Nanobody design against trafficking protein particle complex subunit 5

Target sequence: MEARFTRGKSALLERALARPRTEVSLSAFALLFSELVQHCQSRVFSVAELQSRLAALGRQVGARVLDALVAREKGARRETKVLGALLFVKGAVWKALFGKEADKLEQANDDARTFYIIEREPLINTYISVPKENSTLNCASFTAGIVEAVLTHSGFPAKVTAHWHKGTTLMIKFEEAVIARDRALEGR

Starting nanobody, numbered sequentially along the chain: QVQLVESGGGLVQPGGSLRLSCAASGFDIRYRVMGWYRQAPGKQRELVARFSVVGDPNYADSVKGRFTISGDNAKNTVYLQMNSLKPEDTAVYYCNARSFLSRSSDDPYSYWGQGTQVTVSS

Computed backbone of the complex, before any changes:
């Protein structure tokens, strides 16, 4: 159900991503997000369930976003390092979805495998007349799903969750094997 | 293969300025935590400034507002702009590169340059 529905509703985003060297229009992302929220709201009874469903739909969309970005960046180097994958998300993925780079990338003080992408102002609210608080967290949950799929399908399995801290924050926690591989590339 | 080469040190009067450069080869500075450390005679090496693509630059309290760390990814070079220099800034300044996955500059994947002397004297 979700996969078939998501595929049908994401066609506008996919066409926008197929254009060479162009970012996805914020209006195309906003239309997809609005349709997904509307779809899920009629089928859930809690905010937590809505956000969980949006993250799941984001994971389905994220695989297609990755495919589109790889296709339009012919000859692009595949990332082999954790930080390279994170910079791809901060830059190329964020530009494709929101028309700009994410505001900050940070690393957790107490966990080498945990990183944060921080966005002070979610761009989606500029085009959609919804209360900022509700729209922001729903958008963050959907985006977390997208980023999780992008990282996982790129060979960097991770869990990505949305949080409120200095604005919208995506917490990215890589699997230990990813970190071990990355350390091996630096040393022996 | 990995090499860090510092330059730009010298003798300067109090209140003067210097710009240190650290040219890196054998790795891409975008994928490392780059830092400047200094060691005065008879003292332990101390962090001066640290910077990477994650988070904001970090500075020792004694240099905040006077020193600025920056990078040029195209030249694979890190800079330390030192303004309003004081005699207590006299030291050998070292460039350091370490992994994001390491919490210590003493990590075996940490690299050091040979250092450049900065002398602030009237």
């Amino acid at each position: 159900m979700e996969a078939r529905f998501t595929r049908g509703k994401s066609a506008l985003l996919e066409r926008a991503l197929a254009r060479p060297r162009t970012e996805v229009s914020l209006s195309a992302f906003a239309l997809l997000f609005s349709e997904l929220v509307q779809h899920c709201q009629s089928r859930v009874f809690s905010v937590a369930e809505l956000q969980s469903r949006l993250a799941a739909l984001g994971r389905q969309v994220g695989a297609r976003v990755l495919d589109a970005l790889v296709a339009r960046e012919k000859g692009a180097r595949r990332e082999t390092k954790v930080l390279g994958a994170l910079l791809f998300v901060k830059g190329a993925v964020w530009k494709a979805l929101f028309g700009k780079e994410a505001d900050k990338l940070e690393q957790a003080n107490d966990d080498a495998r945990t990183f944060y992408i921080i966005e002070r102002e979610p761009l989606i609210n500029t085009y959609i007349s919804v209360p900022k608080e509700n729209s922001t967290l729903n958008c963050a949950s959907f985006t977390a799903g997208i980023v999780e799929a992008v990282l996982t399908h790129s060979g960097f399995p991770a869990k990505v969750t949305a949080h409120w801290h200095k604005g919208t924050t995506l917490m990215i926690k890589f699997e230990e094997a990813v970190i071990a591989r990355d350390r091996a590339l630096e040393g022996r | 293969q990995v090499q860090l080469v510092e330059s730009g040190g010298g003798l300067v009067q109090p209140g003067g300025s210097l710009r240190l450069s650290c040219a890196a080869s054998g790795f891409d500075i975008r994928y490392r935590v780059m830092g400047w450390y200094r060691q005065a005679p008879g003292k332990q090496r101390e962090l001066v400034a640290r910077f990477s693509v994650v988070g904001d630059p970090n500075y020792a309290d004694s240099v905040k507002g006077r020193f600025t760390i920056s990078g040029d990814n195209a030249k694979n070079t890190v800079y330390l702009q030192m303004n309003s220099l004081k005699p207590e800034d006299t030291a050998v300044y070292y460039c350091n590169a370490r992994s994001f996955l390491s919490r210590s500059s003493d990590d075996p994947y940490s690299y050091w340059g040979q250092g450049t002397q900065v002398t602030v004297s009237s």

All structures and binding outcomes here were computed, with no affinity measurements behind them.

Against the starting sequence, the first candidate, F100I/Y109H, likely lost on binding. In CDR3, Phe100 had rested on target Leu83 and hydrogen-bonded through its backbone to target Gln107, while Tyr109 lay against Glu186 and Gly187 on a target helix. Both replacements were smaller, but the candidate could not be placed reliably, so the contacts offered no explanation. The starting design remained the parent sequence.

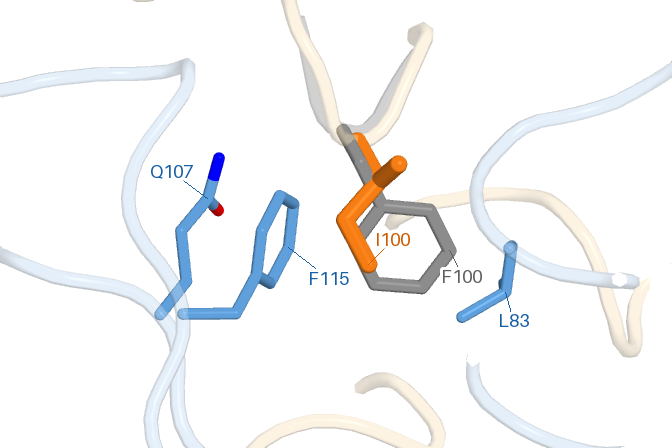
F100I beside target Leu83, Gln107 and Phe115, with the old side chain gray, the new one orange and target residues blue. These views use one predicted model apiece and draw its polar contacts as dashes; some don't hold up in repeat predictions, and the text doesn't count them.

The S99T/L101I variant was predicted to be a much weaker binder than the parent sequence. In CDR3, Ser99 had hydrogen-bonded to target Glu186, and Leu101 had nestled against Ile179, Asp182 and Arg183 of the same target helix. Both mutations added branching next to the backbone, which may have crowded the loop, though no dependable model emerged to show this.

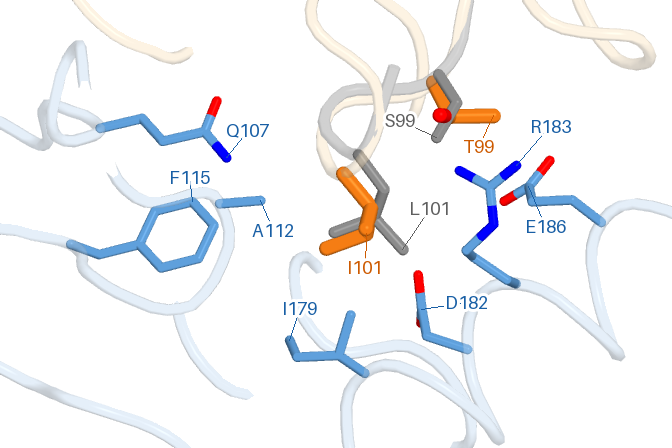
S99T/L101I with target Ile179, Asp182, Arg183 and Glu186.

The predicted consequence of V53W/L101E was greatly weakened binding. Val53 in CDR2 had touched target Leu83 and Leu87, a hydrophobic patch where tryptophan may have been too bulky. Glutamate at binder position 101 brought a charge toward target Ile179 and Asp182. Either could have hurt, and the new contacts were unresolved.

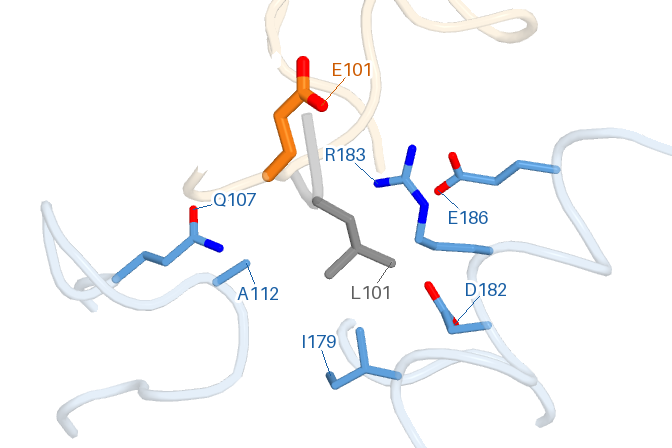
L101E overlaid on the parent pose, near target Ile179, Asp182 and Arg183.

Taken as a pair, R32E/Y109F appeared to disfavor binding strongly in the prediction. Arg32 in CDR1 had only grazed target Glu186, but reversing its charge could have introduced repulsion there. The binder's Tyr109, beside the same glutamate, lost its hydroxyl. With the binding position uncertain, the two effects could not be separated.

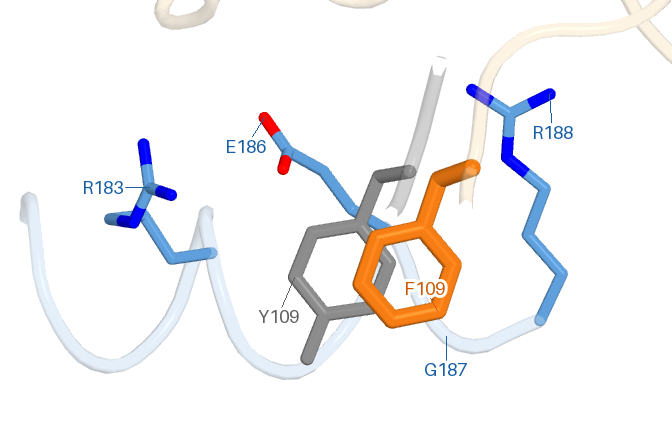
Y109F near target Arg183, Glu186 and Gly187.

Against the parent sequence, Y31V/L101F likely won on binding. Val31 in CDR1 kept the contact with target Leu83 that tyrosine had made. Phe101 retained leucine's packing against target Ile179, Asp182 and Arg183 and also reached Val82 and Phe115, suggesting that the ring filled a hydrophobic recess more completely.

Elsewhere, binder Arg30, Val54 and Ser99 gained packing against target Leu87, Phe115 and Glu186, respectively. Hydrogen bonds were lost from binder residue 101 to target Arg183, from Phe100 to target Gln107, and from Arg103 to target Gln107 and Ala108. Broader packing seemed to outweigh those losses, although neither mutation could be credited alone. This candidate became the parent sequence.

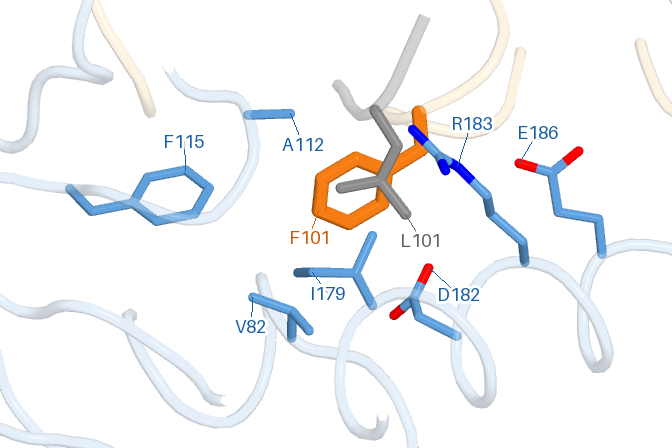
L101F among target Val82, Phe115, Ile179, Asp182 and Arg183.

The F101L/Y109S variant was modelled as a far weaker binder than the new parent. It restored the leucine that had earlier fallen short of target Val82 and Phe115, and left only a short serine where Tyr109 had covered target Glu186 and Gly187. Lost packing was a plausible cause, but the complex was too uncertain to confirm it.

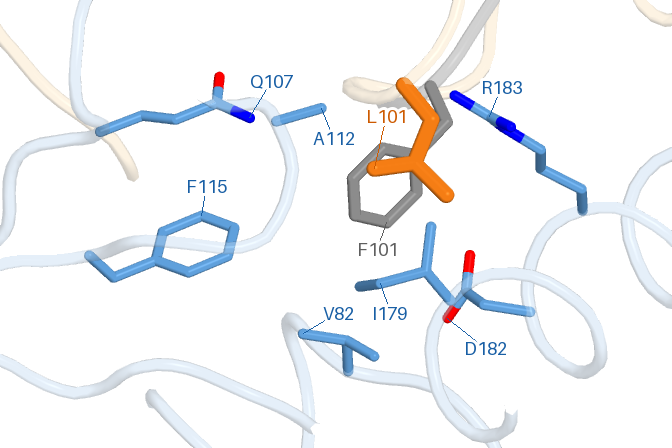
F101L with target Val82, Phe115, Ile179 and Arg183.

For V31I/F101L, the computed consequence was sharply weakened binding. Isoleucine added one carbon to the binder residue facing target Leu83, while position 101 again lost its ring. No reliable placement was found. The repeated decline with F101L pointed toward the value of phenylalanine, though each test included another mutation.

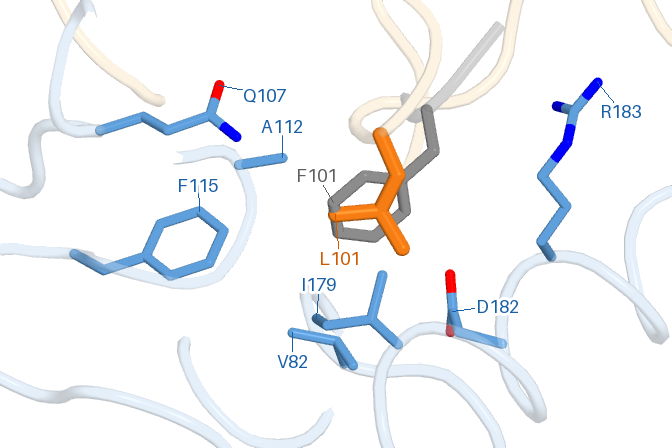
F101L near target Val82, Ala112, Phe115 and Ile179.

Taken together, R30L/S99P appeared in the prediction to disfavor binding heavily. Arg30 in CDR1 had leaned on target Leu87, a seemingly reasonable partner for leucine. Proline, however, removed the hydroxyl and backbone NH of Ser99 beside target Glu186 and restricted the shape of CDR3. That may have been the greater cost, but the new geometry was undetermined.

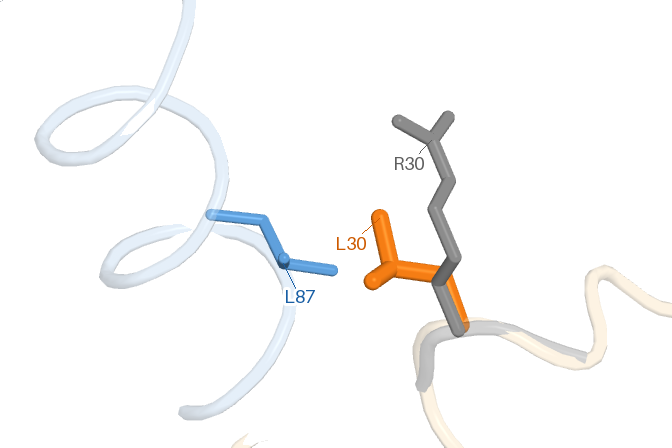
R30L superimposed on the parent pose beside target Leu87.

Against the parent sequence, F101Y/Y109V likely lost on binding by a wide margin. Tyrosine kept the ring at binder position 101 but added a hydroxyl, possibly unwelcome among target Val82, Phe115 and Ile179. Valine removed the ring that had lain over target Glu186 and Gly187. Neither explanation could be checked against a trustworthy structure.

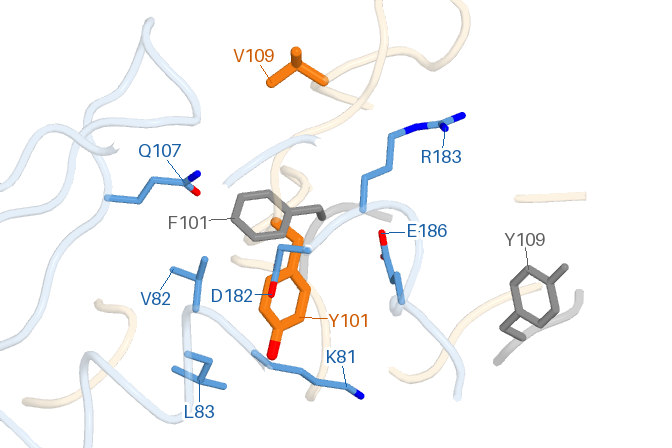
F101Y/Y109V with target Val82, Asp182, Arg183 and Glu186.

The F100I/Y109H variant, now built on Y31V/L101F, was predicted to be a much stronger binder than its parent. Ile100 met target Leu83, Gln107 and Phe115, just as Phe100 did in that parent. His109 stayed against target Glu186 but gave up Gly187. Binder Tyr111 newly settled against Glu186 and hydrogen-bonded to its backbone.

The smaller side chains may have let CDR3 seat more closely once Val31 and Phe101 were present. The same pair had been predicted to hurt the starting design, so its effect depended on the surrounding sequence. This candidate became the parent, carrying all four mutations forward.

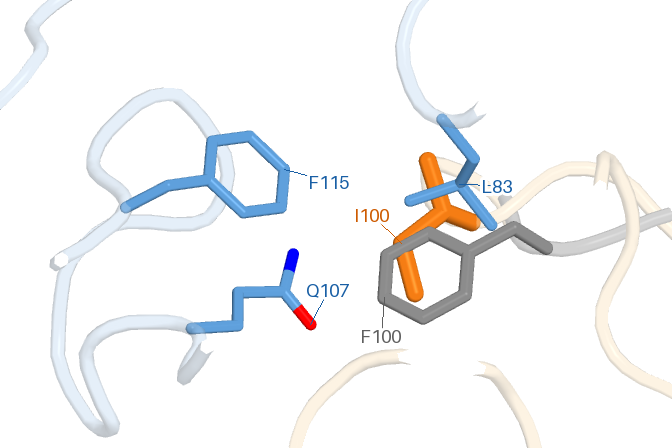
F100I against target Leu83, Gln107 and Phe115.

The expected consequence of V53G/S99F was severely weakened binding. Glycine removed the binder side chain touching target Leu83 and Leu87. In this parent, Ser99 hydrogen-bonded to target Asp182 and, through its backbone, to Glu186. A large nonpolar ring seemed poorly suited to that acidic site, although its placement could not be established.

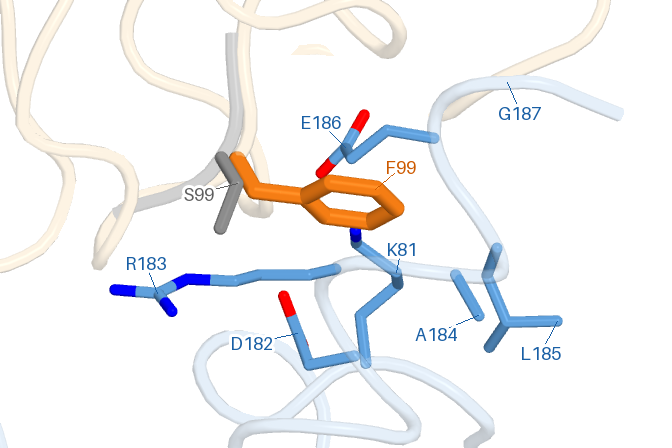
S99F laid onto the parent pose near target Asp182, Arg183 and Glu186.

As a pair, V31M/V53W appeared strongly unfavorable for predicted binding. Binder Val31 now lay against Lys81 in a target loop, and Val53 remained on target Leu83 and Leu87. Both replacements were hydrophobic but larger. No convincing complex resulted, and the recurrence of V53W suggested limited room at that position without proving it.

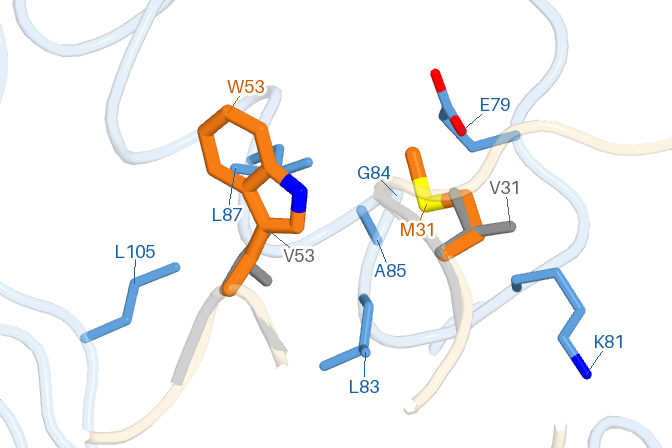
V31M/V53W overlaid on the parent pose with target Lys81, Leu83 and Leu87.

Against the parent sequence, G55R/S99G likely lost on binding. Gly55 in CDR2 had made a backbone-to-backbone hydrogen bond with Leu105 on a target strand. Arg55 instead bonded to target Asn109 and the backbone of Ala108, while binder Val54 formed a backbone bond with target Gln107, suggesting a shift along the strand.

Gly99 lost serine's bonds to target Asp182 and Glu186 and only brushed the latter. Binder Ile100 and Tyr111 also lost their packing against target Gln107 and Glu186, respectively. The new hydrogen bonds apparently did not compensate for a looser CDR3, and the parent was kept.

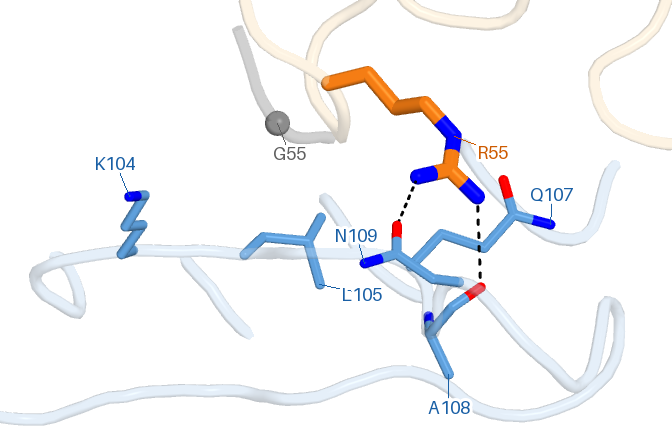
G55R beside target Leu105, Gln107, Ala108 and Asn109.

The V53W/H109K variant was computed to be a far weaker binder than the parent. Lysine might have paired with target Glu186, but it replaced a compact ring already resting there. Tryptophan again took valine's place at target Leu83 and Leu87. The candidate's orientation was unreliable, and the accompanying V53W left lysine's own effect unknown.

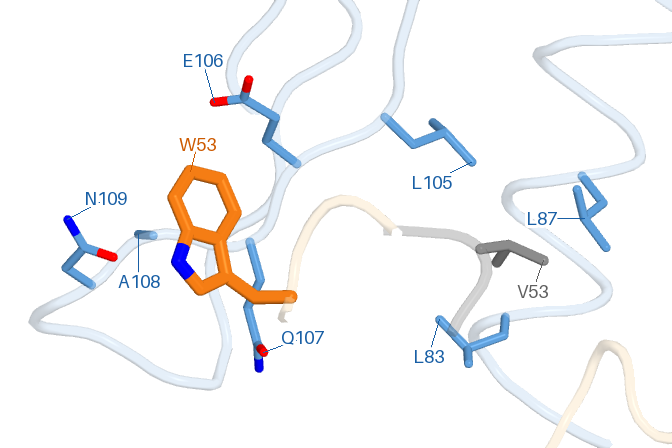
V53W superimposed on the parent pose near target Leu83, Leu87 and Leu105.

For V53L/S99R, the predicted consequence was greatly weakened binding. Leucine was a modest enlargement facing target Leu83 and Leu87. Arginine complemented the charge of target Asp182 and Glu186, but was much longer than the serine it replaced and would also have approached target Arg183. Size may have mattered more than charge, though no contacts could be assigned.

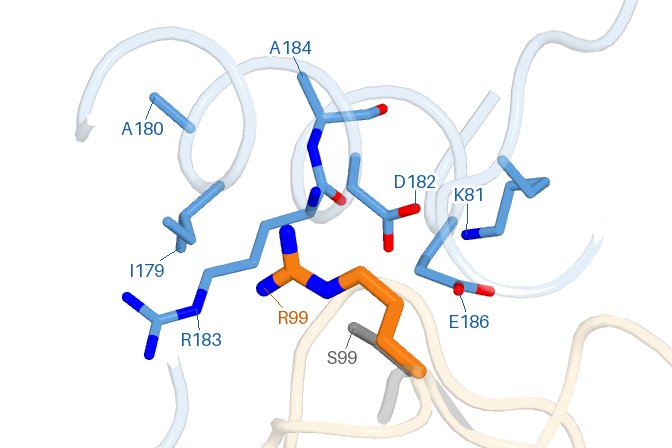
S99R laid onto the parent pose with target Asp182, Arg183 and Glu186.

Taken together, R32Q/Y111H appeared to disfavor binding strongly in the model. Binder Arg32 had by now formed a salt bridge with target Glu186, despite the nearby positive charge of target Lys81. Glutamine removed both that attraction and the possible repulsion. Histidine shortened Tyr111 in CDR3, which had reached the backbone of Glu186. The complex was unresolved, but both mutations plausibly loosened the hold on that glutamate.

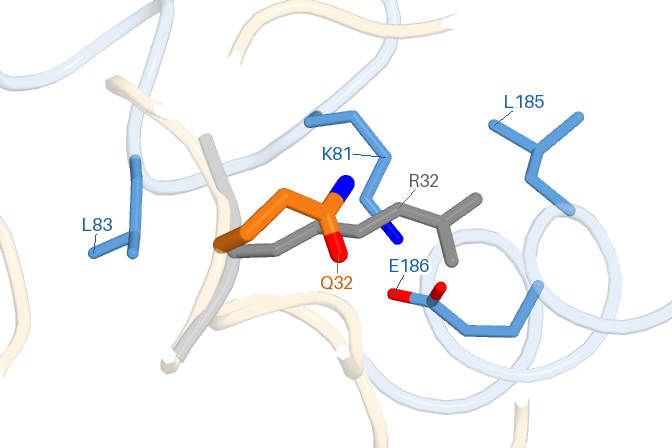
R32Q overlaid on the parent pose near target Lys81 and Glu186.

Against the parent sequence, I100L/F101V likely lost heavily on binding. Leucine reshaped the binder side chain touching target Leu83, Gln107 and Phe115. Phe101 had spanned target Val82, Ala112, Phe115, Ile179, Asp182 and Arg183, with its backbone bonded to Arg183. Valine was probably too short to cover that surface, although no credible structure showed it.

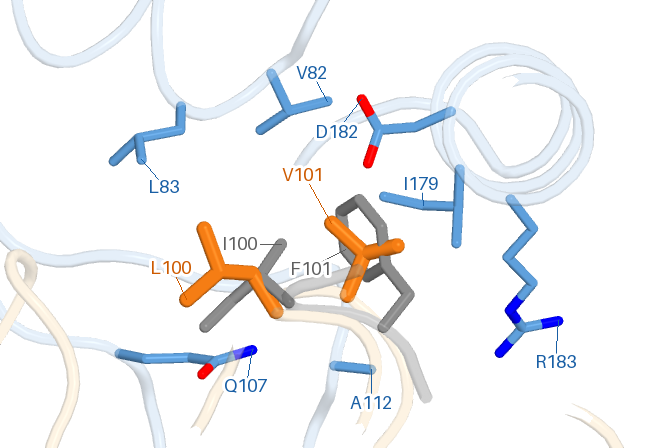
I100L/F101V among target Val82, Leu83, Gln107 and Ile179.

The S52F/V54R variant was predicted to be a much weaker binder than the parent. In CDR2, Ser52 had only skimmed target Leu83, while Val54 sat against target Leu105, Glu106 and Phe115. Arginine could in principle have paired with Glu106, but the added bulk at both positions may have kept the loop off the strand. The new contacts remained unknown.

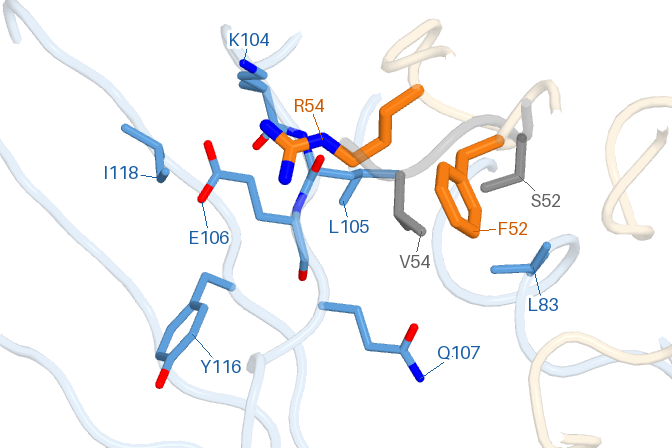
S52F/V54R superimposed on the parent pose with target Leu83, Leu105, Glu106 and Gln107.

The best design was Y31V/F100I/L101F/Y109H, predicted to bind far better than the start, with moderate confidence in its interface.

Final sequence: QVQLVESGGGLVQPGGSLRLSCAASGFDIRVRVMGWYRQAPGKQRELVARFSVVGDPNYADSVKGRFTISGDNAKNTVYLQMNSLKPEDTAVYYCNARSIFSRSSDDPHSYWGQGTQVTVSS

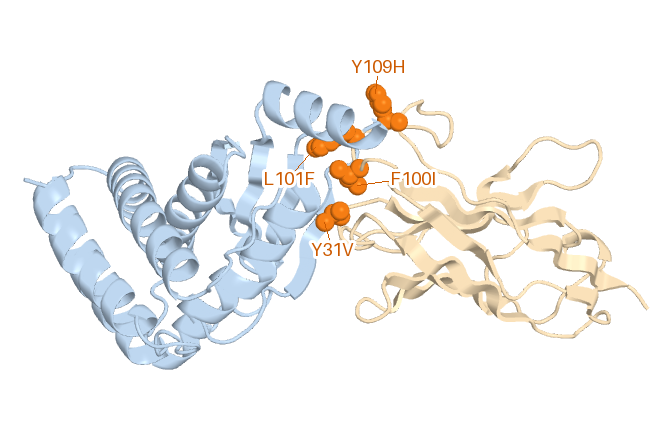
The final complex, with the target pale blue, the binder pale orange and the side chains that differ from the start shown as orange spheres.

The predictions favored a hydrophobic center in CDR3, with Phe101 reaching target Val82, Phe115 and Ile179, and Ile100 meeting target Leu83, Gln107 and Phe115. Around target Glu186 they favored a polar rim of binder Ser99, His109, Tyr111 and positively charged Arg32, with the small serine also bonding to target Asp182. In CDR1, Arg30 and a compact Val31 rested on target Leu87 and Lys81. CDR2 was best left small: Val53 against target Leu83 and Leu87, Val54 and Gly55 along the strand at target Leu105, and Asp56 in a salt bridge with target Lys104.

The predictions argued against added bulk at binder positions 52 to 55, any tested replacement of Val53 or Ser99, smaller or more polar residues at 101, and loss of the positive charge at 32. Every candidate changed two residues, so these preferences were inferences from pairs, and the reversal of F100I/Y109H showed that a rejected pair could merit another test once its neighbors had changed.